# Mutational Analysis of a Minibinder Against Bacteriohemerythrin

The target is bacteriohemerythrin from an uncultured *Cellulosilyticum* species.

Target sequence: MIQWKESYRIGVDIIDEQHKKLFDLAEEAEEMLELPEHSDKFDEIVEIVNELRDYVKYHFAEEEKILFEIQYSKFFKHKVAHNDFVDYIYKLDMDEIDRHQNDKILELLRALNDWLVEHVLVEDRQWSEVYKTKM

Starting binder: QKKREIRRLKRRFRRKRKKDPKYQQFKRVFRQLDKESKKGSSPDYRKFRKERRKVRRAFDKEFDKELEKAIKKLKQ

A model of the two together, with the target as the first chain:
């Protein structure tokens, strides 16, 4: 379902590796759906959610440094999109996740896929072209 | 009502698993790997994460069997 492809590279090596890490975390969450439906996956979901929370913040900070340095014209729009996604990830209701583990994993995977497809492949590619002109 | 009791049973079994010495030993080994994962992705770290998942699934499989037996008794 969700998988890193080399065609997703935007041409900024450090950011491309960070995007690949986001896809790796999402793929790990998807693999949990292969476990028996009645298995208790809560501790693994908590670990993945905590890793996503930490890594998303780290990645957005690194990307925003680049956007600030190149004086990217859409910097604040980009930062708002980043803040909205951080808010989504940090507001995940762990009690609801515990009650409906597979459904909530699927919901998380849809949100990650939608965000990654739109933000990384469209929005990040736009600033990467500006970045390449200023190198 | 039964859904609440099942959730309490799950939480008790999670605590029991976390106190298992084999689980604690694995947790110490993998904790260092998790700290280094923020720098990006490498083949070695992806391999270790895959192995961590395999080992955890083996523990969870036996735990899940015991939990299902306890849930069955609760519904009777």
């Amino acid at each position: 379902m969700i998988q890193w492809k080399e065609s997703y590279r935007i041409g900024v090596d450090i950011i491309d590796e960070q995007h690949k890490k986001l896809f790796d975390l999402a793929e790990e969450a998807e693999e949990m759906l292969e476990l028996p439906e009645h298995s208790d996956k809560f501790d693994e979901i908590v670990e993945i959610v905590n890793e996503l929370r930490d890594y998303v913040k780290y990645h957005f900070a690194e990307e925003e440094k680049i956007l600030f340095e190149i004086q990217y014209s859409k910097f604040f729009k980009h930062k708002v999109a980043h803040n909205d996604f951080v808010d989504y990830i940090y507001k995940l209701d762990m009690d609801e996740i515990d009650r409906h583990q597979n459904d909530k994993i699927l919901e998380l995977l849809r949100a990650l896929n939608d965000w990654l497809v739109e933000h990384v492949l469209v929005e990040d590619r736009q600033w990467s072209e500006v970045y390449k002109t200023k190198m | 009502q039964k859904k609440r009791e099942i959730r309490r049973l799950k939480r008790r079994f999670r605590r029991k698993r976390k106190k298992d010495p084999k689980y604690q030993q694995f947790k110490r080994v993998f904790r260092q790997l998790d700290k280094e994962s923020k720098k990006g992705s490498s083949p070695d770290y992806r391999k270790f994460r895959k192995e961590r998942r395999k080992v955890r699934r083996a523990f969870d499989k036996e735990f899940d069997k015991e939990l299902e037996k306890a849930i069955k008794k609760l519904k009777q």

Nothing here is measured in the laboratory: every structure is predicted, and every effect is judged by computation.

## Helix 1 and the surface around target Asp40

The first mutant combines R14M and F63M. Binder Arg14 forms salt bridges with target Asp40 and Asp98, while Phe63 has no consistent partner. With both mutations installed, the binder is predicted to be inferior. No reliable binding mode emerges, possibly because methionine cannot pair with the acids.

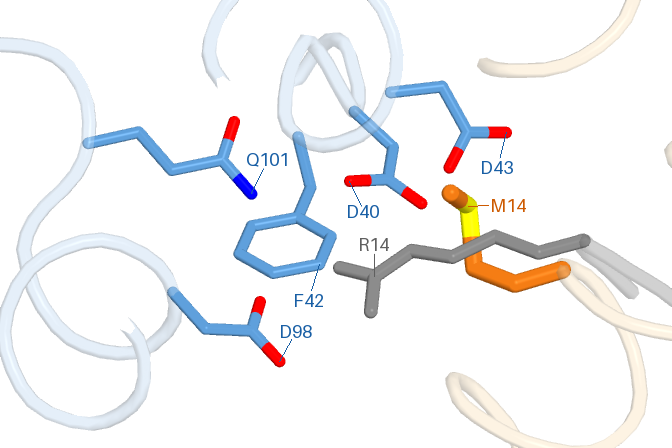
R14M overlaid on the parent's pose near target Asp40 and Asp98, with the old side chain gray, the new orange and target residues blue. These views use one predicted model apiece and draw its polar contacts as dashes; only those that persist from model to model count as bonds in the text.

K10L, K18L and D64A alter residues that respectively graze target Asp40, pair with target Asp43 and rest on target Ser39. When they are modeled, the complex is destabilized. Its geometry is uncertain, although the lost Lys18 charge is a plausible cause.

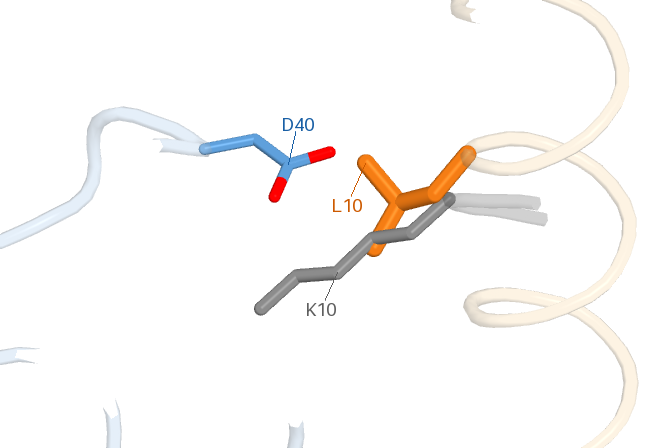
K10L overlaid on the parent's pose beside target Asp40.

R7E reverses a positive charge lying against target Arg99, and D64E lengthens the side chain on target Ser39. This mutant's predicted grip is looser than the parent's. It cannot be placed reliably, so removing an apparent repulsion is not enough in this pairing.

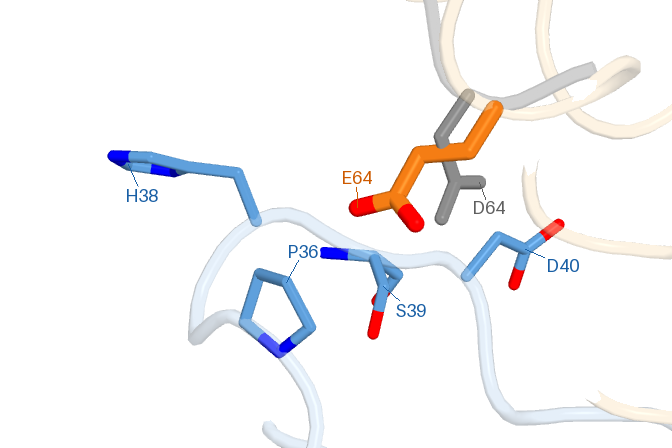
D64E overlaid on the parent's pose near target Ser39 and Asp40.

K38S shortens a helix 2 lysine that brushes target Lys21 and Tyr55. Bearing it, the binder is expected to bind with about unchanged strength, and the parent stays. Serine still grazes target Lys21, suggesting that the long side chain adds little.

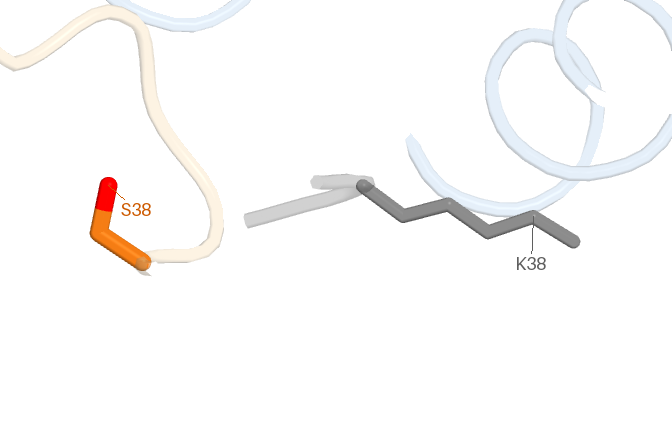
K38S, with the parent overlaid on the mutant's pose.

K18R exchanges the lysine paired with target Asp43 for another cation. Predicted affinity rises, and this mutant becomes the parent. Arg18 keeps the salt bridge, while binder Arg17 gains one with target Asp40 and binder Glu68 meets target His38. The broader guanidinium group may seat helix 1 better against the acids.

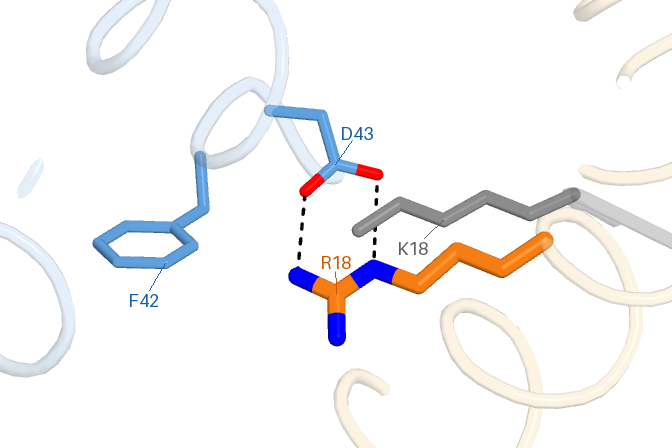
K18R beside target Phe42 and Asp43.

K10R and E68K change a lysine skimming target Glu37 through Asp40 and a glutamate resting on target His38. The computed result is a roughly equivalent binder, and neither mutation is kept. Arg10 lies against target Asp40 and Lys68 still meets target His38, a contact that seems to tolerate either charge.

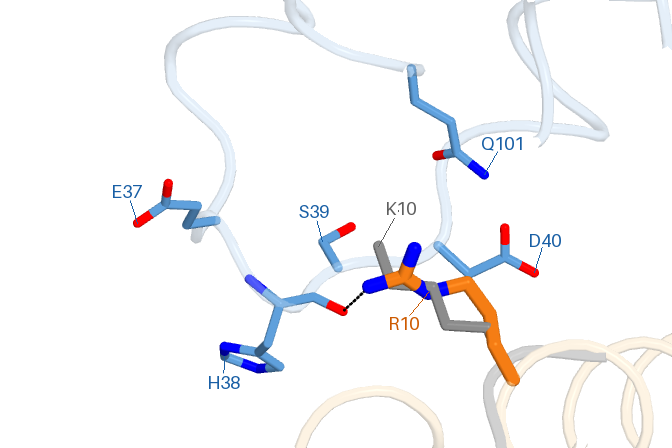
K10R beside the target loop from Glu37 to Asp40.

## The target's helical face and its flanks

R17K, D34N and Y45W arrive together. In the parent, Arg17 bridges target Asp40 and Asp43, Asp34 sits near the like-charged target Glu51, and Tyr45 rests on target Lys21. The modeled complex is stabilized, and all three carry forward. Trp45 spreads across target Lys21, Asp24 and Leu25, Asn34 removes the repulsion, and Lys17 keeps only glancing contact. Greater burial and better charge matching could both contribute, but no mutation is isolated.

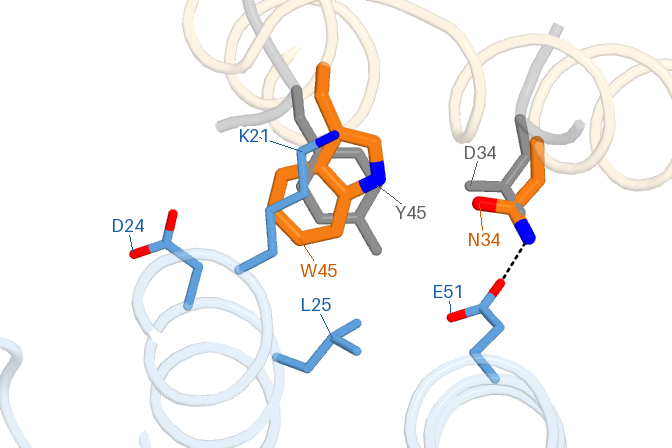
Y45W and D34N with target Lys21, Asp24, Leu25 and Glu51.

R14F, R52E and I71V replace the arginine bridging target Asp40 and Asp98, another paired with target Glu51, and an isoleucine on target His38. The predicted grip is far looser, with no dependable pose. Losing both cations and setting a glutamate against an acidic surface probably explains this.

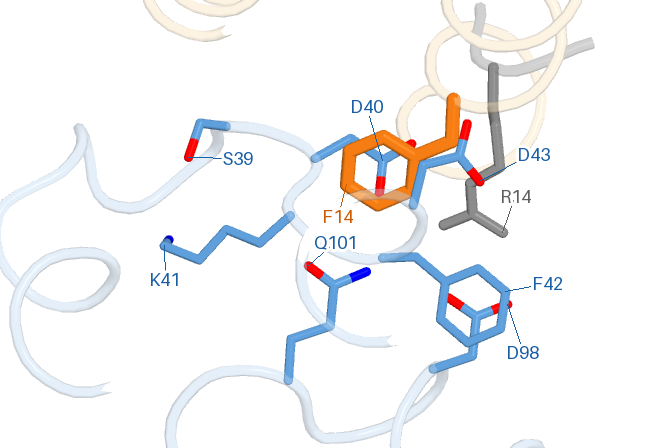
R14F overlaid on the parent's pose near target Asp40, Phe42 and Asp98.

R7Y alone replaces the arginine lying on target Arg99. Bearing it, the binder is predicted to bind much less strongly. Tyr7 hydrogen-bonds to target Arg99 and touches target His100, but the binder shifts, and its Arg14 loses target Asp40, Phe42 and Asp98. The local gain apparently costs more valuable contacts.

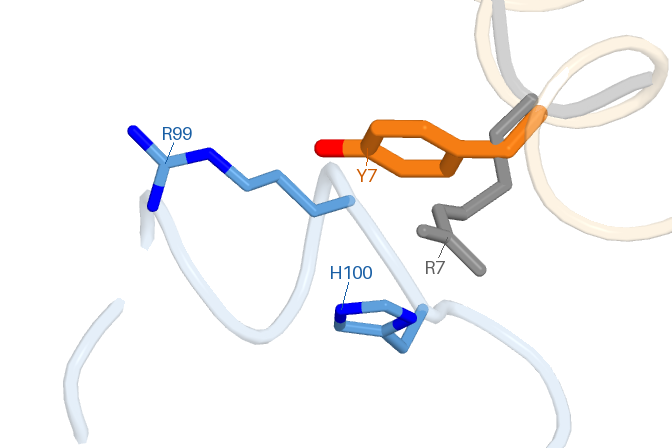
R7Y near target Arg99 and His100, with the parent overlaid on the mutant's pose.

R57L changes a helix 3 arginine that touches target Leu35 and pairs with target Glu44. Computed affinity falls. Leucine preserves the nonpolar contact but loses the salt bridge, and in the shifted pose binder Arg49 trades target Glu28 and Glu51 for Glu27 and Glu31. The charge at position 57 may hold the helix in register.

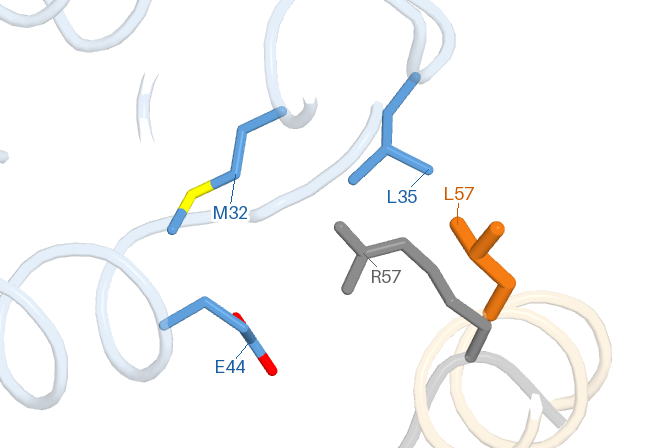
R57L with target Met32, Leu35 and Glu44.

R57L next accompanies R49A and R53H, which replace arginines paired with target Glu28 and Glu51, and with target Glu28 and Glu31, respectively. With these installed, the binder is predicted to be far inferior. No trustworthy pose remains, consistent with helix 3 depending on its row of positive charges.

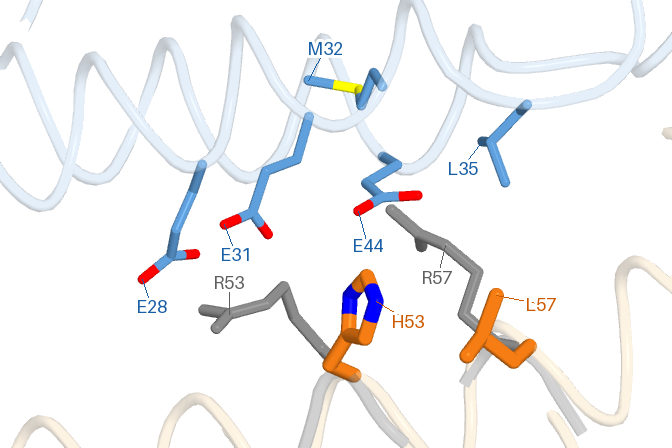
R53H and R57L overlaid on the parent's pose near target Glu28, Glu31, Leu35 and Glu44.

## The rim of the interface and binder helix 3

K10R returns with P43E. Binder Lys10 now touches target His38 and hydrogen-bonds to the target's Ser39 backbone, whereas Pro43 has no regular partner. When the pair is modeled, the complex is stabilized, and the mutant becomes the parent. Arg10 settles on target Asp40, and binder Ser42 gains contacts with target Glu17 and Lys20. Binder Glu43 makes no lasting contact but may adjust the start of helix 3; neither mutation can be credited alone.

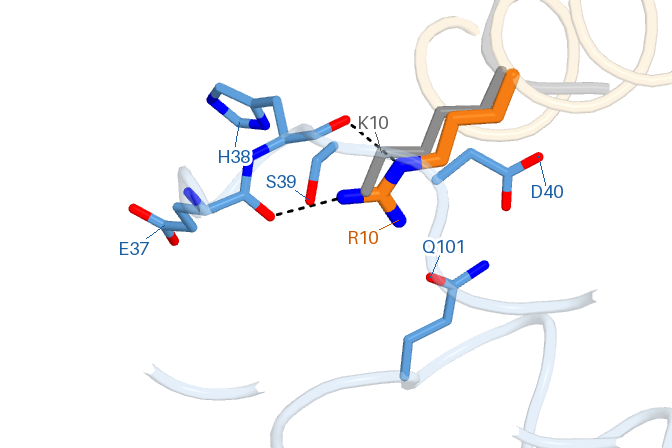
K10R near target His38, Ser39 and Asp40.

V55E, D60N and E68K all affect helix 3 positions without persistent target contacts. The predicted grip is far looser. The new residues also stay clear, yet the binder moves and loses contacts with target Glu17, Lys21 and Arg99. Direct contacts do not explain the movement.

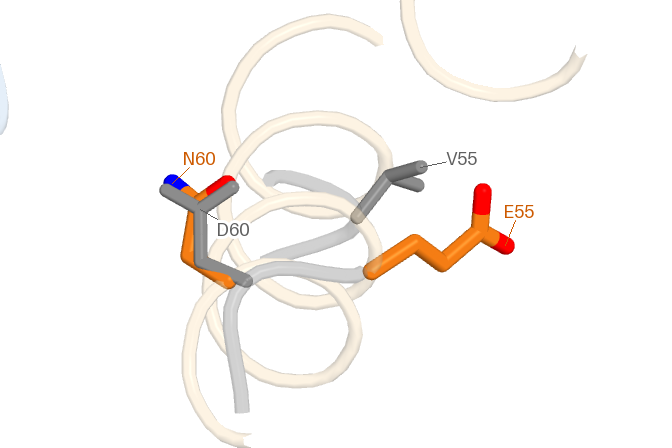
D60N and V55E, with the parent overlaid on the mutant's pose.

K2L, R7Y and K38S alter an unengaged lysine, the arginine on target Arg99, and a lysine touching target Tyr55 and making a backbone hydrogen bond with target Lys21. Bearing them, the binder is expected to bind less strongly. Ser38 keeps that bond, but Tyr7 has no stable partner, and binder Arg14 loses target Phe42 and Asp98. The resemblance to R7Y alone implicates the tyrosine.

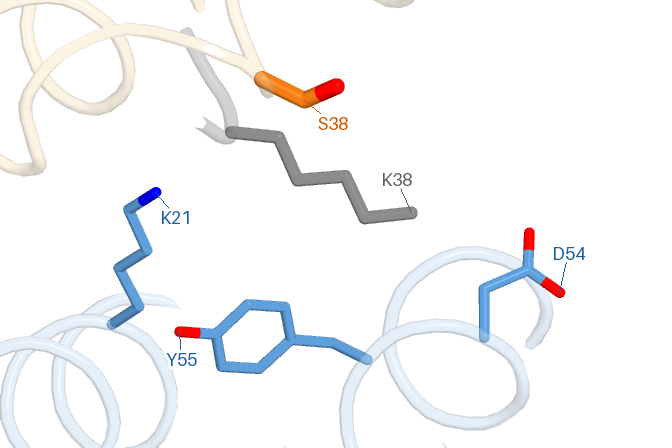
K38S with target Lys21, Asp54 and Tyr55.

R56N and I71N replace an arginine paired with target Glu47 and the isoleucine on target His38. Predicted affinity falls sharply. The pose shifts, Asn56 touches target Glu44 with no salt bridge, and Asn71 leaves the target. Asparagine probably supplies neither the charge needed at one site nor the nonpolar bulk suited to the other.

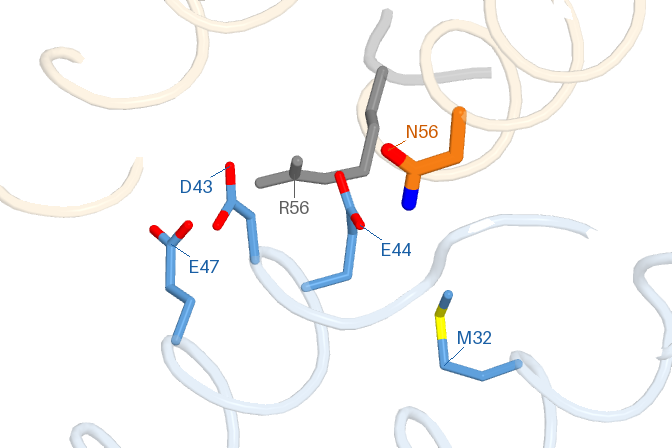
R56N near target Glu44 and Glu47.

K65E reverses a charge with no steady partner on the target. With it installed, the binder is predicted to be about equivalent, and the parent is retained. Glu65 is likewise unengaged, suggesting that the placement of charge matters more than a modest change in its total.

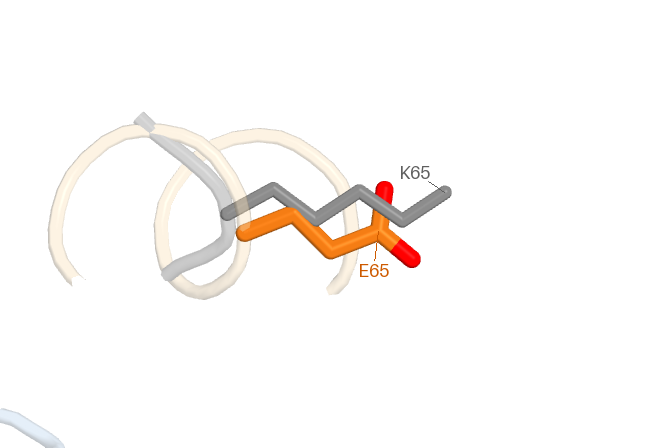
K65E on the binder.

K38Q and R46L change the lysine beside target Lys21 and Tyr55 and an arginine bridging target Asp24 and Glu27. The modeled complex is essentially unaffected, and neither is adopted. Gln38 retains the backbone hydrogen bond, while Leu46 only grazes target Asp24. These salt bridges appear dispensable, at least in this combination.

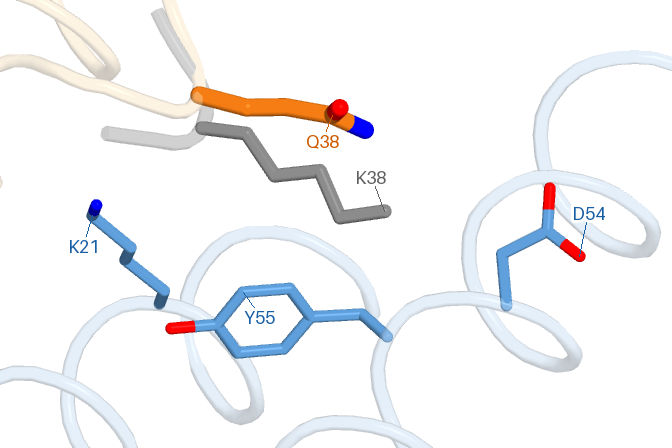
K38Q with target Lys21, Asp54 and Tyr55.

## The interface as a whole

The best design carries K10R, R17K, K18R, D34N, P43E and Y45W, and is predicted to bind far better than the starting binder.

Final binder: QKKREIRRLRRRFRRKKRKDPKYQQFKRVFRQLNKESKKGSSEDWRKFRKERRKVRRAFDKEFDKELEKAIKKLKQ

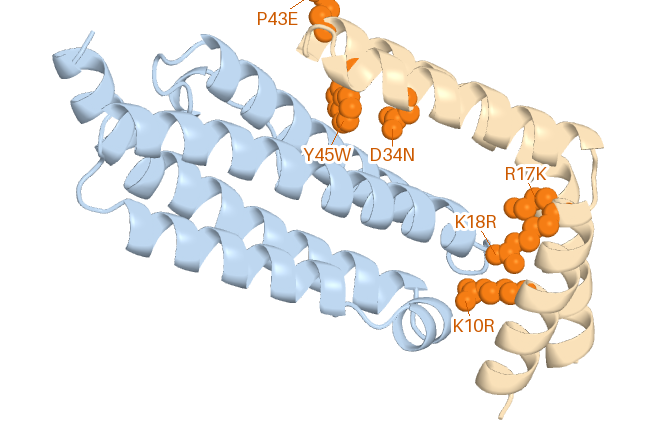
The final complex, with the target pale blue, the binder pale orange and side chains that differ from the start as orange spheres.

The predictions favor long, positively charged side chains facing the target's acids. On binder helix 1, Arg14 engages target Asp40 and Asp98, and arginine outperforms lysine at position 18, opposite target Asp43. On binder helix 3, Arg49, Arg52, Arg53, Arg56 and Arg57 span target Glu28, Glu31, Glu44, Glu47 and Glu51. Combined mutations also suggest, less directly, a large aromatic at position 45 over target Lys21 and Leu25, a neutral amide at 34 beside target Glu51, and a nonpolar residue at 71 against target His38.

The predictions disfavor neutralizing or reversing the central arginines, and placing tyrosine at position 7, where it appears to unsettle Arg14. Binder positions 38, 46 and 65 look more tolerant, although mutations with no direct target contact can still disturb the modeled complex.